The target was the arsenate reductase ArsC.

Target sequence: MPRLLFVCVENANRSQMAEGFARFHGGYQVEAISAGSRPVGRISPRAIEAMAELGIDISTQACRSLDEVSGEFDAVVTMGCGDACPGIRARVREDWPVKDTAGRSDAFYLDVRNDIRRRVQTLLANLRSHR

Starting nanobody (VHH) binder, numbered sequentially along the chain: QVQLQESGGGLVQPGGSLRLSCAASGSIKSSDNVGWYRQAPGKQREPVAISYSDLDADYAEPVKGRFTISRDNAQNKVYLQMNSLKPEDTAVYYCWLYNRREKKQSWGQGTQVTVSS

Computed backbone of the complex, before any changes:
């Protein structure tokens, strides 16, 4: 069962949405978690609403610091956090150039959400084909 | 607000096909998102297929290529065509609707699908 880690700065928007998409598209066959390099301790209401309209409930996902994360992963993905996670072992490492949503319009926010959706779908397909 | 009722479930042999239907009590708007979820015994409910108003449809990886969601907004119906069924597809299947204007979801009561020889 692939184990996936998604990282952004605050663990409030981008990484939380990525975790939600990974659980949705991978179902029983993936284990997905997310973390922040400088977490703010809650999931953004904006992210919760944007995901709910796609049928994905992220409201109960955990907020984590990278310091709380241990073990090995099949994939680690960073999204605009600048801080690498060099102490975390992963078979696949990707950095997604996903733009920060702070202060941006709702349309921009949903474009970022949809970009993350596509990238998660591609990641899962690639992991499945290399088993 | 909107009430959803599934039909078309039943017992089928591996490799067979079923078509699930979902009837909505009110209008399915072009802006609504609609979908199908399933729950197997002892498992969490999982999404199967979702038809969005403004994105390509999504399919859970295990069903991709075998299941097809469609919608008929004029008849207030949502469908799930399930081909090449496997025992692992055995579950209660639920219809789902998200009203984007009101930001509210609705669920059906579920229909049992059993894939067994």
């Amino acid at each position: 069962m692939p184990r996936l880690l998604f990282v952004c700065v605050e663990n409030a928007n981008r990484s939380q949405m990525a975790e939600g998409f990974a659980r949705f598209h991978g179902g029983y066959q993936v284990e997905a978690i997310s973390a922040g390099s400088r977490p703010v301790g809650r999931i953004s209401p904006r992210a919760i609403e944007a995901m709910a309209e796609l049928g994905i409930d992220i409201s109960t996902q955990a907020c984590r610091s990278l310091d709380e994360v241990s073990g090995e992963f099949d994939a680690v993905v960073t999204m605009g956090c600048g801080d690498a996670c060099p102490g975390i072992r992963a078979r696949v490492r990707e950095d997604w150039p996903v733009k920060d949503t702070a202060g941006r319009s709702d349309a921009f926010y949903l474009d970022v959400r949809n970009d993350i959706r596509r990238r998660v779908q591609t990641l899962l397909a690639n992991l499945r084909s290399h088993r | 607000q909107v009430q959803l009722q599934e039909s078309g479930g039943g017992l089928v042999q591996p490799g067979g096909s079923l078509r699930l239907s979902c009837a909505a009590s009110g209008s399915i708007k072009s802006s609504d998102n609609v979908g199908w979820y399933r729950q197997a015994p002892g498992k969490q409910r999982e999404p199967v297929a979702i038809s969005y108003s403004d994105l390509d449809a999504d399919y859970a990886e295990p069903v991709k290529g075998r299941f097809t969601i469609s919608r008929d907004n004029a008849q207030n119906k949502v469908y799930l065509q399930m081909n090449s069924l496997k025992p692992e597809d055995t579950a209660v299947y639920y219809c789902w609707l998200y009203n984007r204007r009101e930001k509210k979801q609705s669920w059906g009561q579920g229909t049992q699908v059993t894939v067994s020889s």

All structures and effects on binding described here came from calculation, not from experiment.

The first mutant carried N33D in the binder's CDR1, where the asparagine had hydrogen-bonded to the backbone of target E53. It came out far behind the starting sequence in the prediction. No reliable binding mode was found, possibly because aspartate could not donate that hydrogen bond and brought a negative charge close to a glutamate.

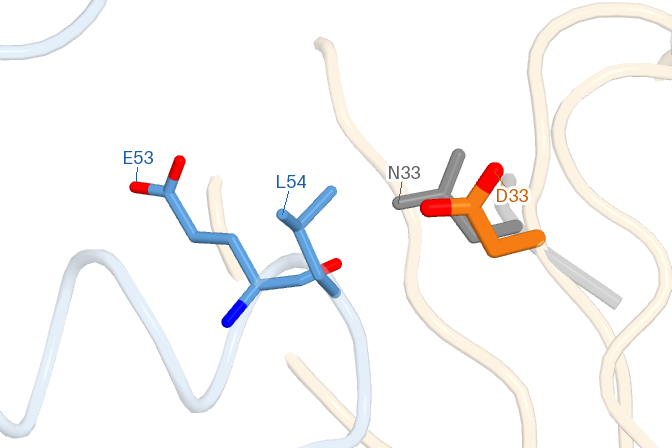
N33D near target E53 and L54, with the old side chain in gray, the new one in orange and target residues in blue. The close-ups each come from a single predicted structure, whose polar contacts are dashed; some don't hold up in repeat predictions, and the text doesn't count them.

N99D changed a CDR3 residue that had no consistent contact with the target. The calculation favored it, and this mutant became the parent sequence. The aspartate had no steady partner on the target either, so the contacts did not explain the gain.

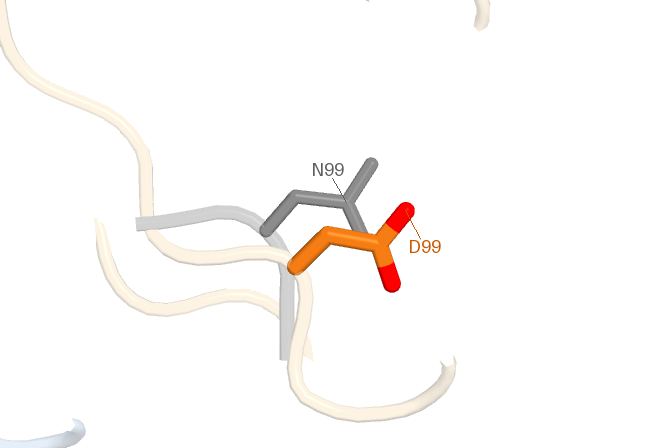
N99D, with no target residue near enough to be drawn.

N33F and Y98L together replaced the asparagine bonded to the target's E53 backbone and a CDR3 tyrosine that rested against target A52 and E53. The pair was expected to reduce affinity sharply, and the complex could not be modelled with confidence. A ring may have been too bulky at position 33, or leucine too small at 98.

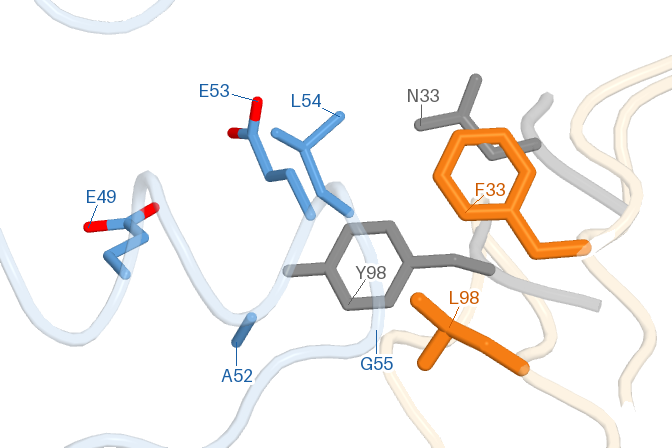
N33F and Y98L beside target E49, A52, E53, L54 and G55.

In CDR2, Y52F was combined with D56E. The tyrosine had lain against target L54 and hydrogen-bonded to its backbone, while the aspartate's own backbone had bonded to target R117. The calculation strongly disfavored this mutant and gave it no dependable placement. Loss of the tyrosine hydroxyl was a possible cause, but could not be separated from the lengthening of the acid.

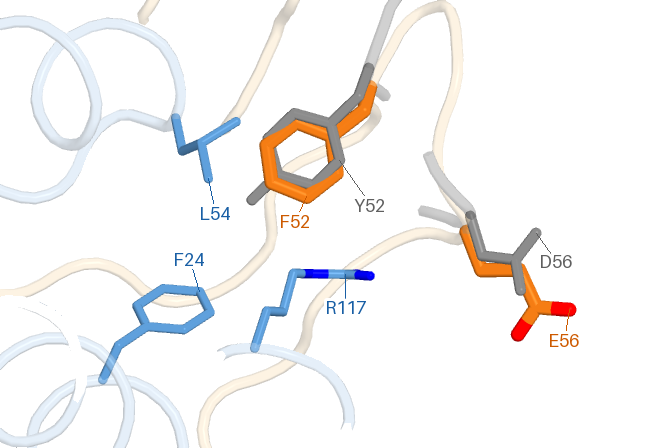
Y52F and D56E with target F24, L54 and R117.

Another CDR2 mutant paired L55D with D58N. Binder L55 had touched target L54, N114 and R117, and binder D58 had lain against target F24 and H25, with a salt bridge to R117 and a hydrogen bond to Q121. The mutant fell far behind the parent sequence in the prediction, with no well-defined complex. Losing a hydrophobic contact, a charge pair or both may have been responsible.

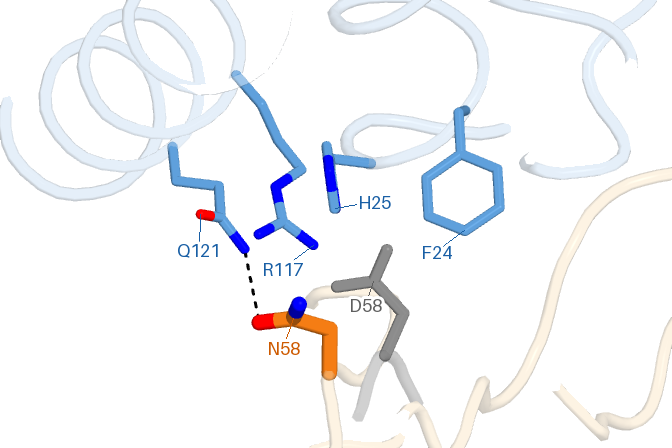
D58N among target F24, H25, R117 and Q121.

A57H enlarged a CDR2 alanine that had only grazed target R117. A large reduction in affinity was expected. The binder could not be placed reliably, which left no contacts to explain the result.

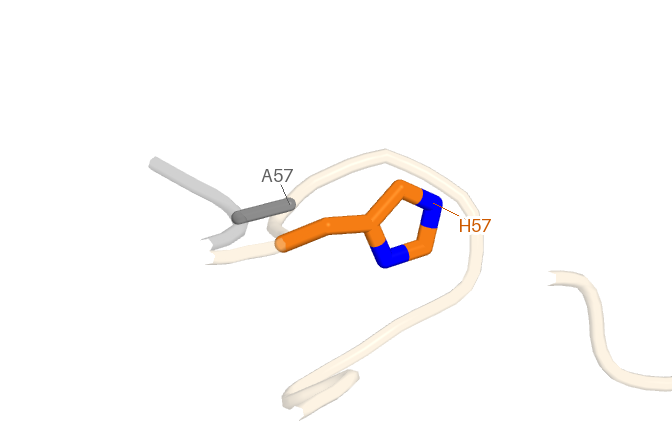
A57H, with no target residue within drawing range.

N33D was then paired with I50V, altering both the binder's link to the target's E53 backbone and a CDR2 isoleucine that sat against target F24. This mutant was heavily disfavored by the calculation and had no convincing bound structure. N33D had done similar harm alone, so little could be inferred about the valine.

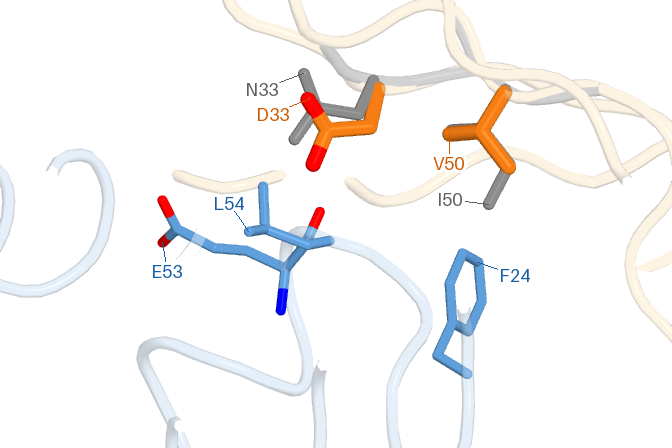
I50V and N33D laid onto the earlier design's pose, with target F24, E53 and L54.

The next mutant joined N33V to A57H, replacing the asparagine bonded to the target's E53 backbone and the alanine that brushed target R117. It came out far ahead in the prediction and became the parent sequence, now carrying N33V, A57H and N99D. Binder V33 made only light contact with target E53 and G55, and H57 had no steady partner, but the whole binder shifted. Its framework Y37 gained packing and a hydrogen bond to the backbone of target D57, and the backbone of its R38 bonded to target Y28. Meanwhile, binder L55 left target L54, N114 and R117.

Since A57H alone had fared badly, the valine made the difference in that background, although it was never tested without the histidine. A compact, uncharged side chain may have let the binder settle where its framework could engage more of the target.

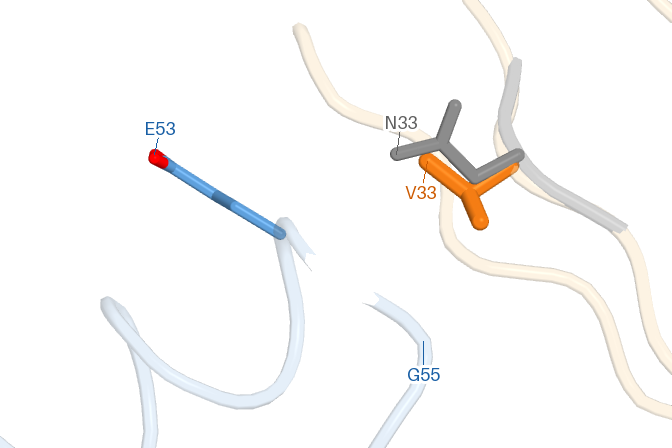
N33V near target E53 and G55, with the old binder laid onto the new pose.

Y59P and Y98R removed two binder tyrosines, the first just reaching target F24 and the second lying against target A52 and E53. Together they were expected to reduce affinity greatly, and no trustworthy complex emerged. Proline may have distorted the CDR2 backbone, or arginine may have been a poor substitute for a flat ring on the target helix.

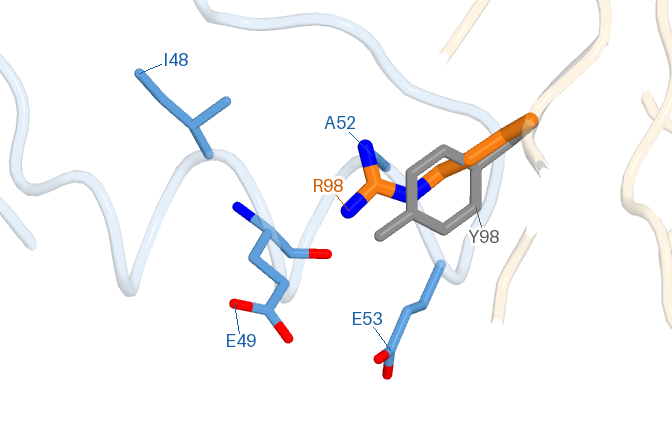
Y98R laid onto the earlier design's pose, with target I48, E49, A52 and E53.

Y52D replaced the tyrosine that both touched target L54 and bonded to its backbone. The prediction put this mutant far behind, with no clear binding mode. A short, charged side chain probably could not cover the leucine and was costly to strip of water.

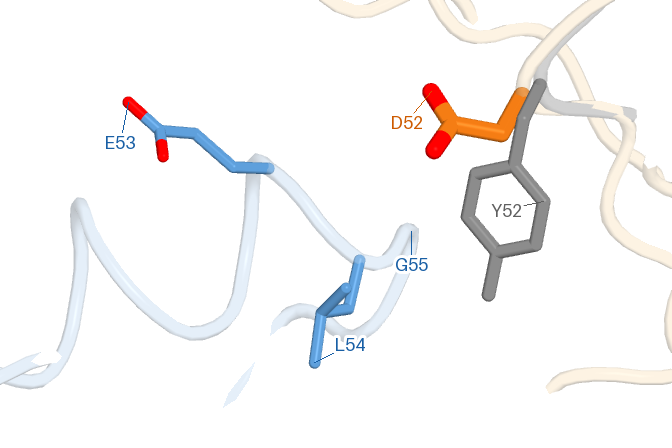
Y52D laid onto the earlier design's pose, with target E53, L54 and G55.

I50K put lysine where the parent sequence's isoleucine nestled against target F24, L54 and G55. It was strongly disfavored by the calculation, which could not settle on a bound position. The likely reason was that this nonpolar patch offered no partner for a buried charge.

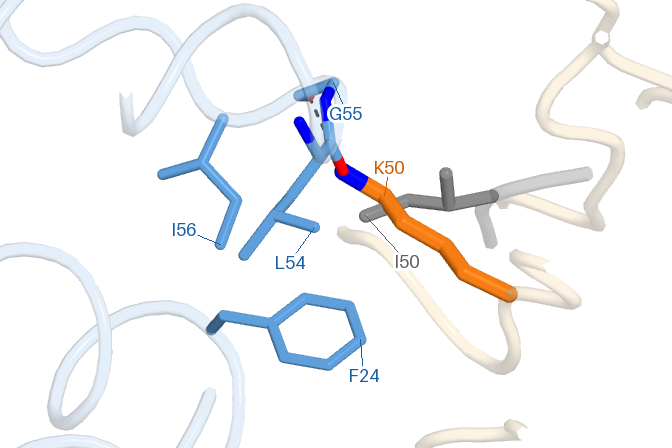
I50K facing target F24, L54, G55 and I56.

I50V with Y59W shortened that same isoleucine on target F24, L54 and G55, and enlarged the tyrosine at the edge of F24. The mutant came out about level in the prediction, and the parent sequence was kept. The valine still met target F24 and G55 but no longer L54, while the tryptophan only skimmed target F24 and H25. A smaller hydrophobic residue thus seemed tolerable at position 50, at least in this pairing.

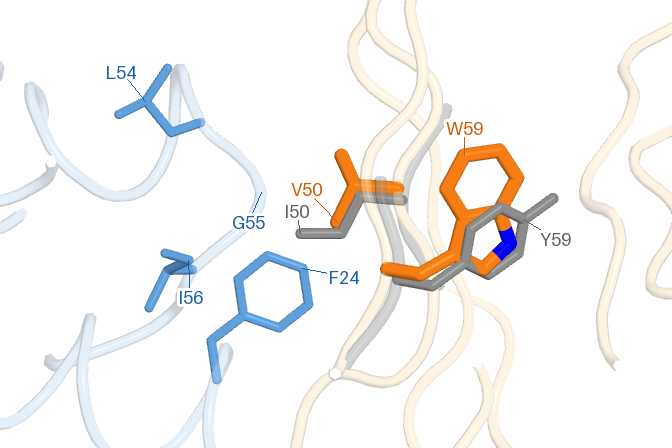
I50V and Y59W with target F24, L54, G55 and I56.

Y98L, this time alone, exchanged the ring on target A52 and E53 for a branched side chain. It was expected to reduce affinity substantially. The leucine hardly reached those residues, and binder Y37, Q105 and W107 all lost their packing against target D57. The tyrosine therefore appeared to support the interface beyond its own contacts.

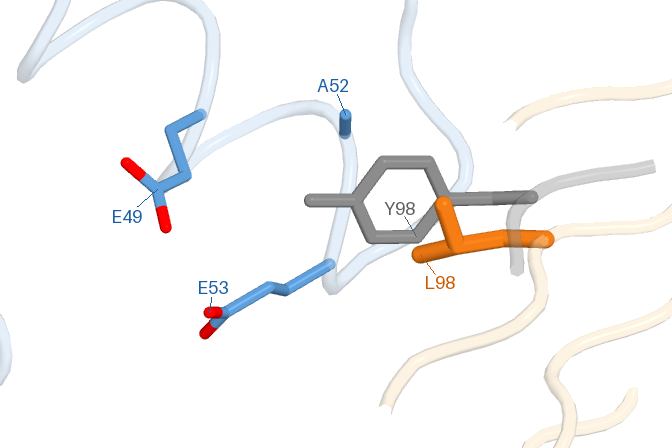
Y98L beside target E49, A52 and E53.

V33R changed the valine that lightly touched target E53 and G55. This mutant trailed the parent sequence by a wide margin in the prediction. The arginine hydrogen-bonded to the target's E53 backbone, but binder R100 lost its own bond there, suggesting that the long side chain displaced an existing interaction.

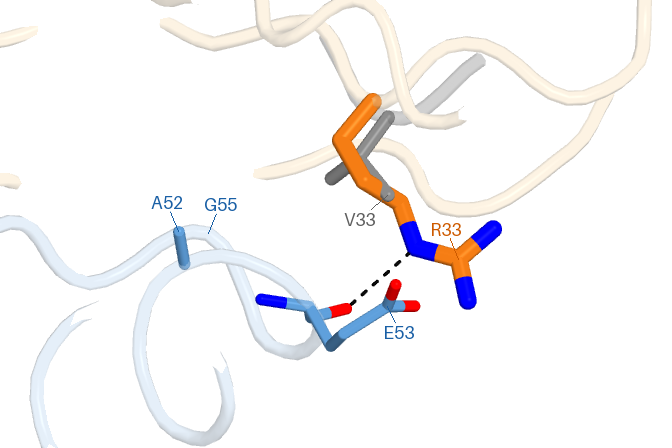
V33R near target A52, E53 and G55.

I50D substituted an acid for the isoleucine on target F24, L54 and G55. The calculation disfavored it strongly and produced no credible complex. With lysine also poor and valine tolerated, the patch seemed to reject charge of either sign.

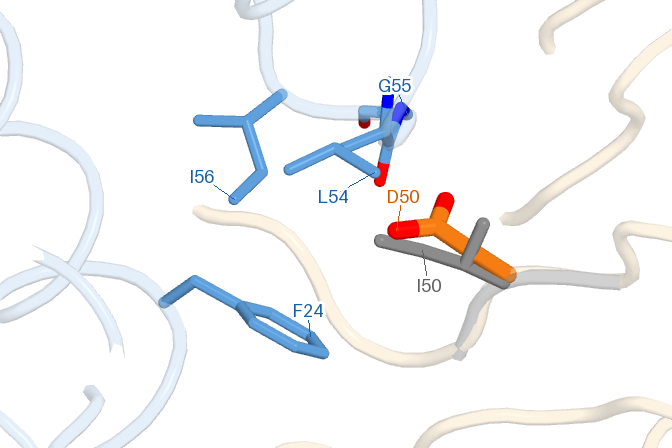
I50D laid onto the earlier design's pose, with target F24, L54, G55 and I56.

Y52K and D58E changed the tyrosine on target L54 and its backbone, and an aspartate that by now touched only target F24. Affinity was expected to stay about the same, and neither change was kept. The lysine still lay against target L54, but lacked the hydrogen bond and sat near the like charge of target R117. The glutamate retained the F24 contact and formed a salt bridge with R117, while binder W96 gained contact with target A52. These gains and losses may have cancelled.

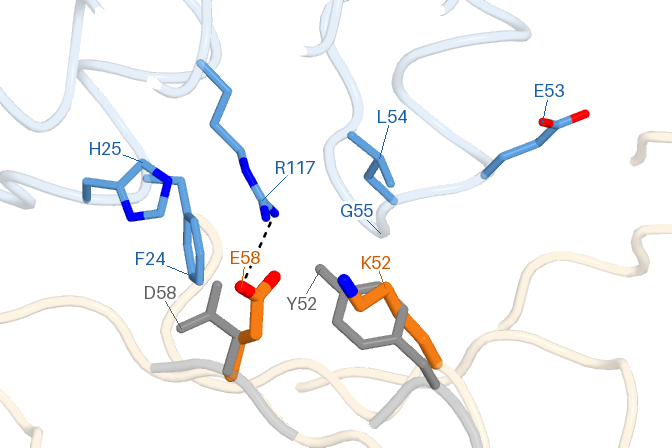
Y52K and D58E with target F24, H25, E53, L54, G55 and R117.

The best design overall carried N33V, A57H and N99D. It came out far ahead of the starting sequence in the prediction, with a confidently modelled interface.

Final sequence: QVQLQESGGGLVQPGGSLRLSCAASGSIKSSDVVGWYRQAPGKQREPVAISYSDLDHDYAEPVKGRFTISRDNAQNKVYLQMNSLKPEDTAVYYCWLYDRREKKQSWGQGTQVTVSS

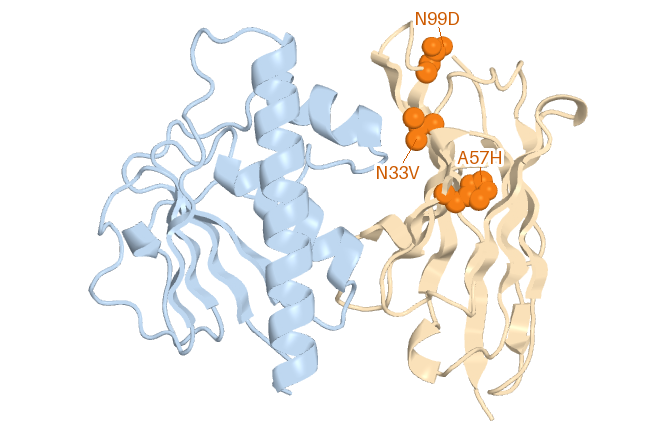
The final complex, with the target in pale blue, the binder in pale orange and side chains that differ from the start as orange spheres.

Against ArsC, the predictions favored an aliphatic side chain at binder position 50 on target F24, L54 and G55, tyrosine at 98 on target A52 and E53, and a small, uncharged valine at 33 alongside H57. Position 52 appeared to need enough length to reach target L54, supplied by tyrosine or, together with D58E, by lysine. Aspartate was preferred to asparagine at 99 for no evident structural reason. The binder's framework carried much of the remaining modelled interface, with Y37 and W107 at target D57, R38, A40, K43, Q44 and E46 around target Y28, and P47 and A60 on target F24. In CDR3, R100 bonded to the target's E53 backbone and K103 paired with target E49, though neither these nor the framework residues were varied. The calculations argued against charge at binder position 50, aspartate at 52, leucine at 98, charged or bulky residues at 33, and A57H without N33V.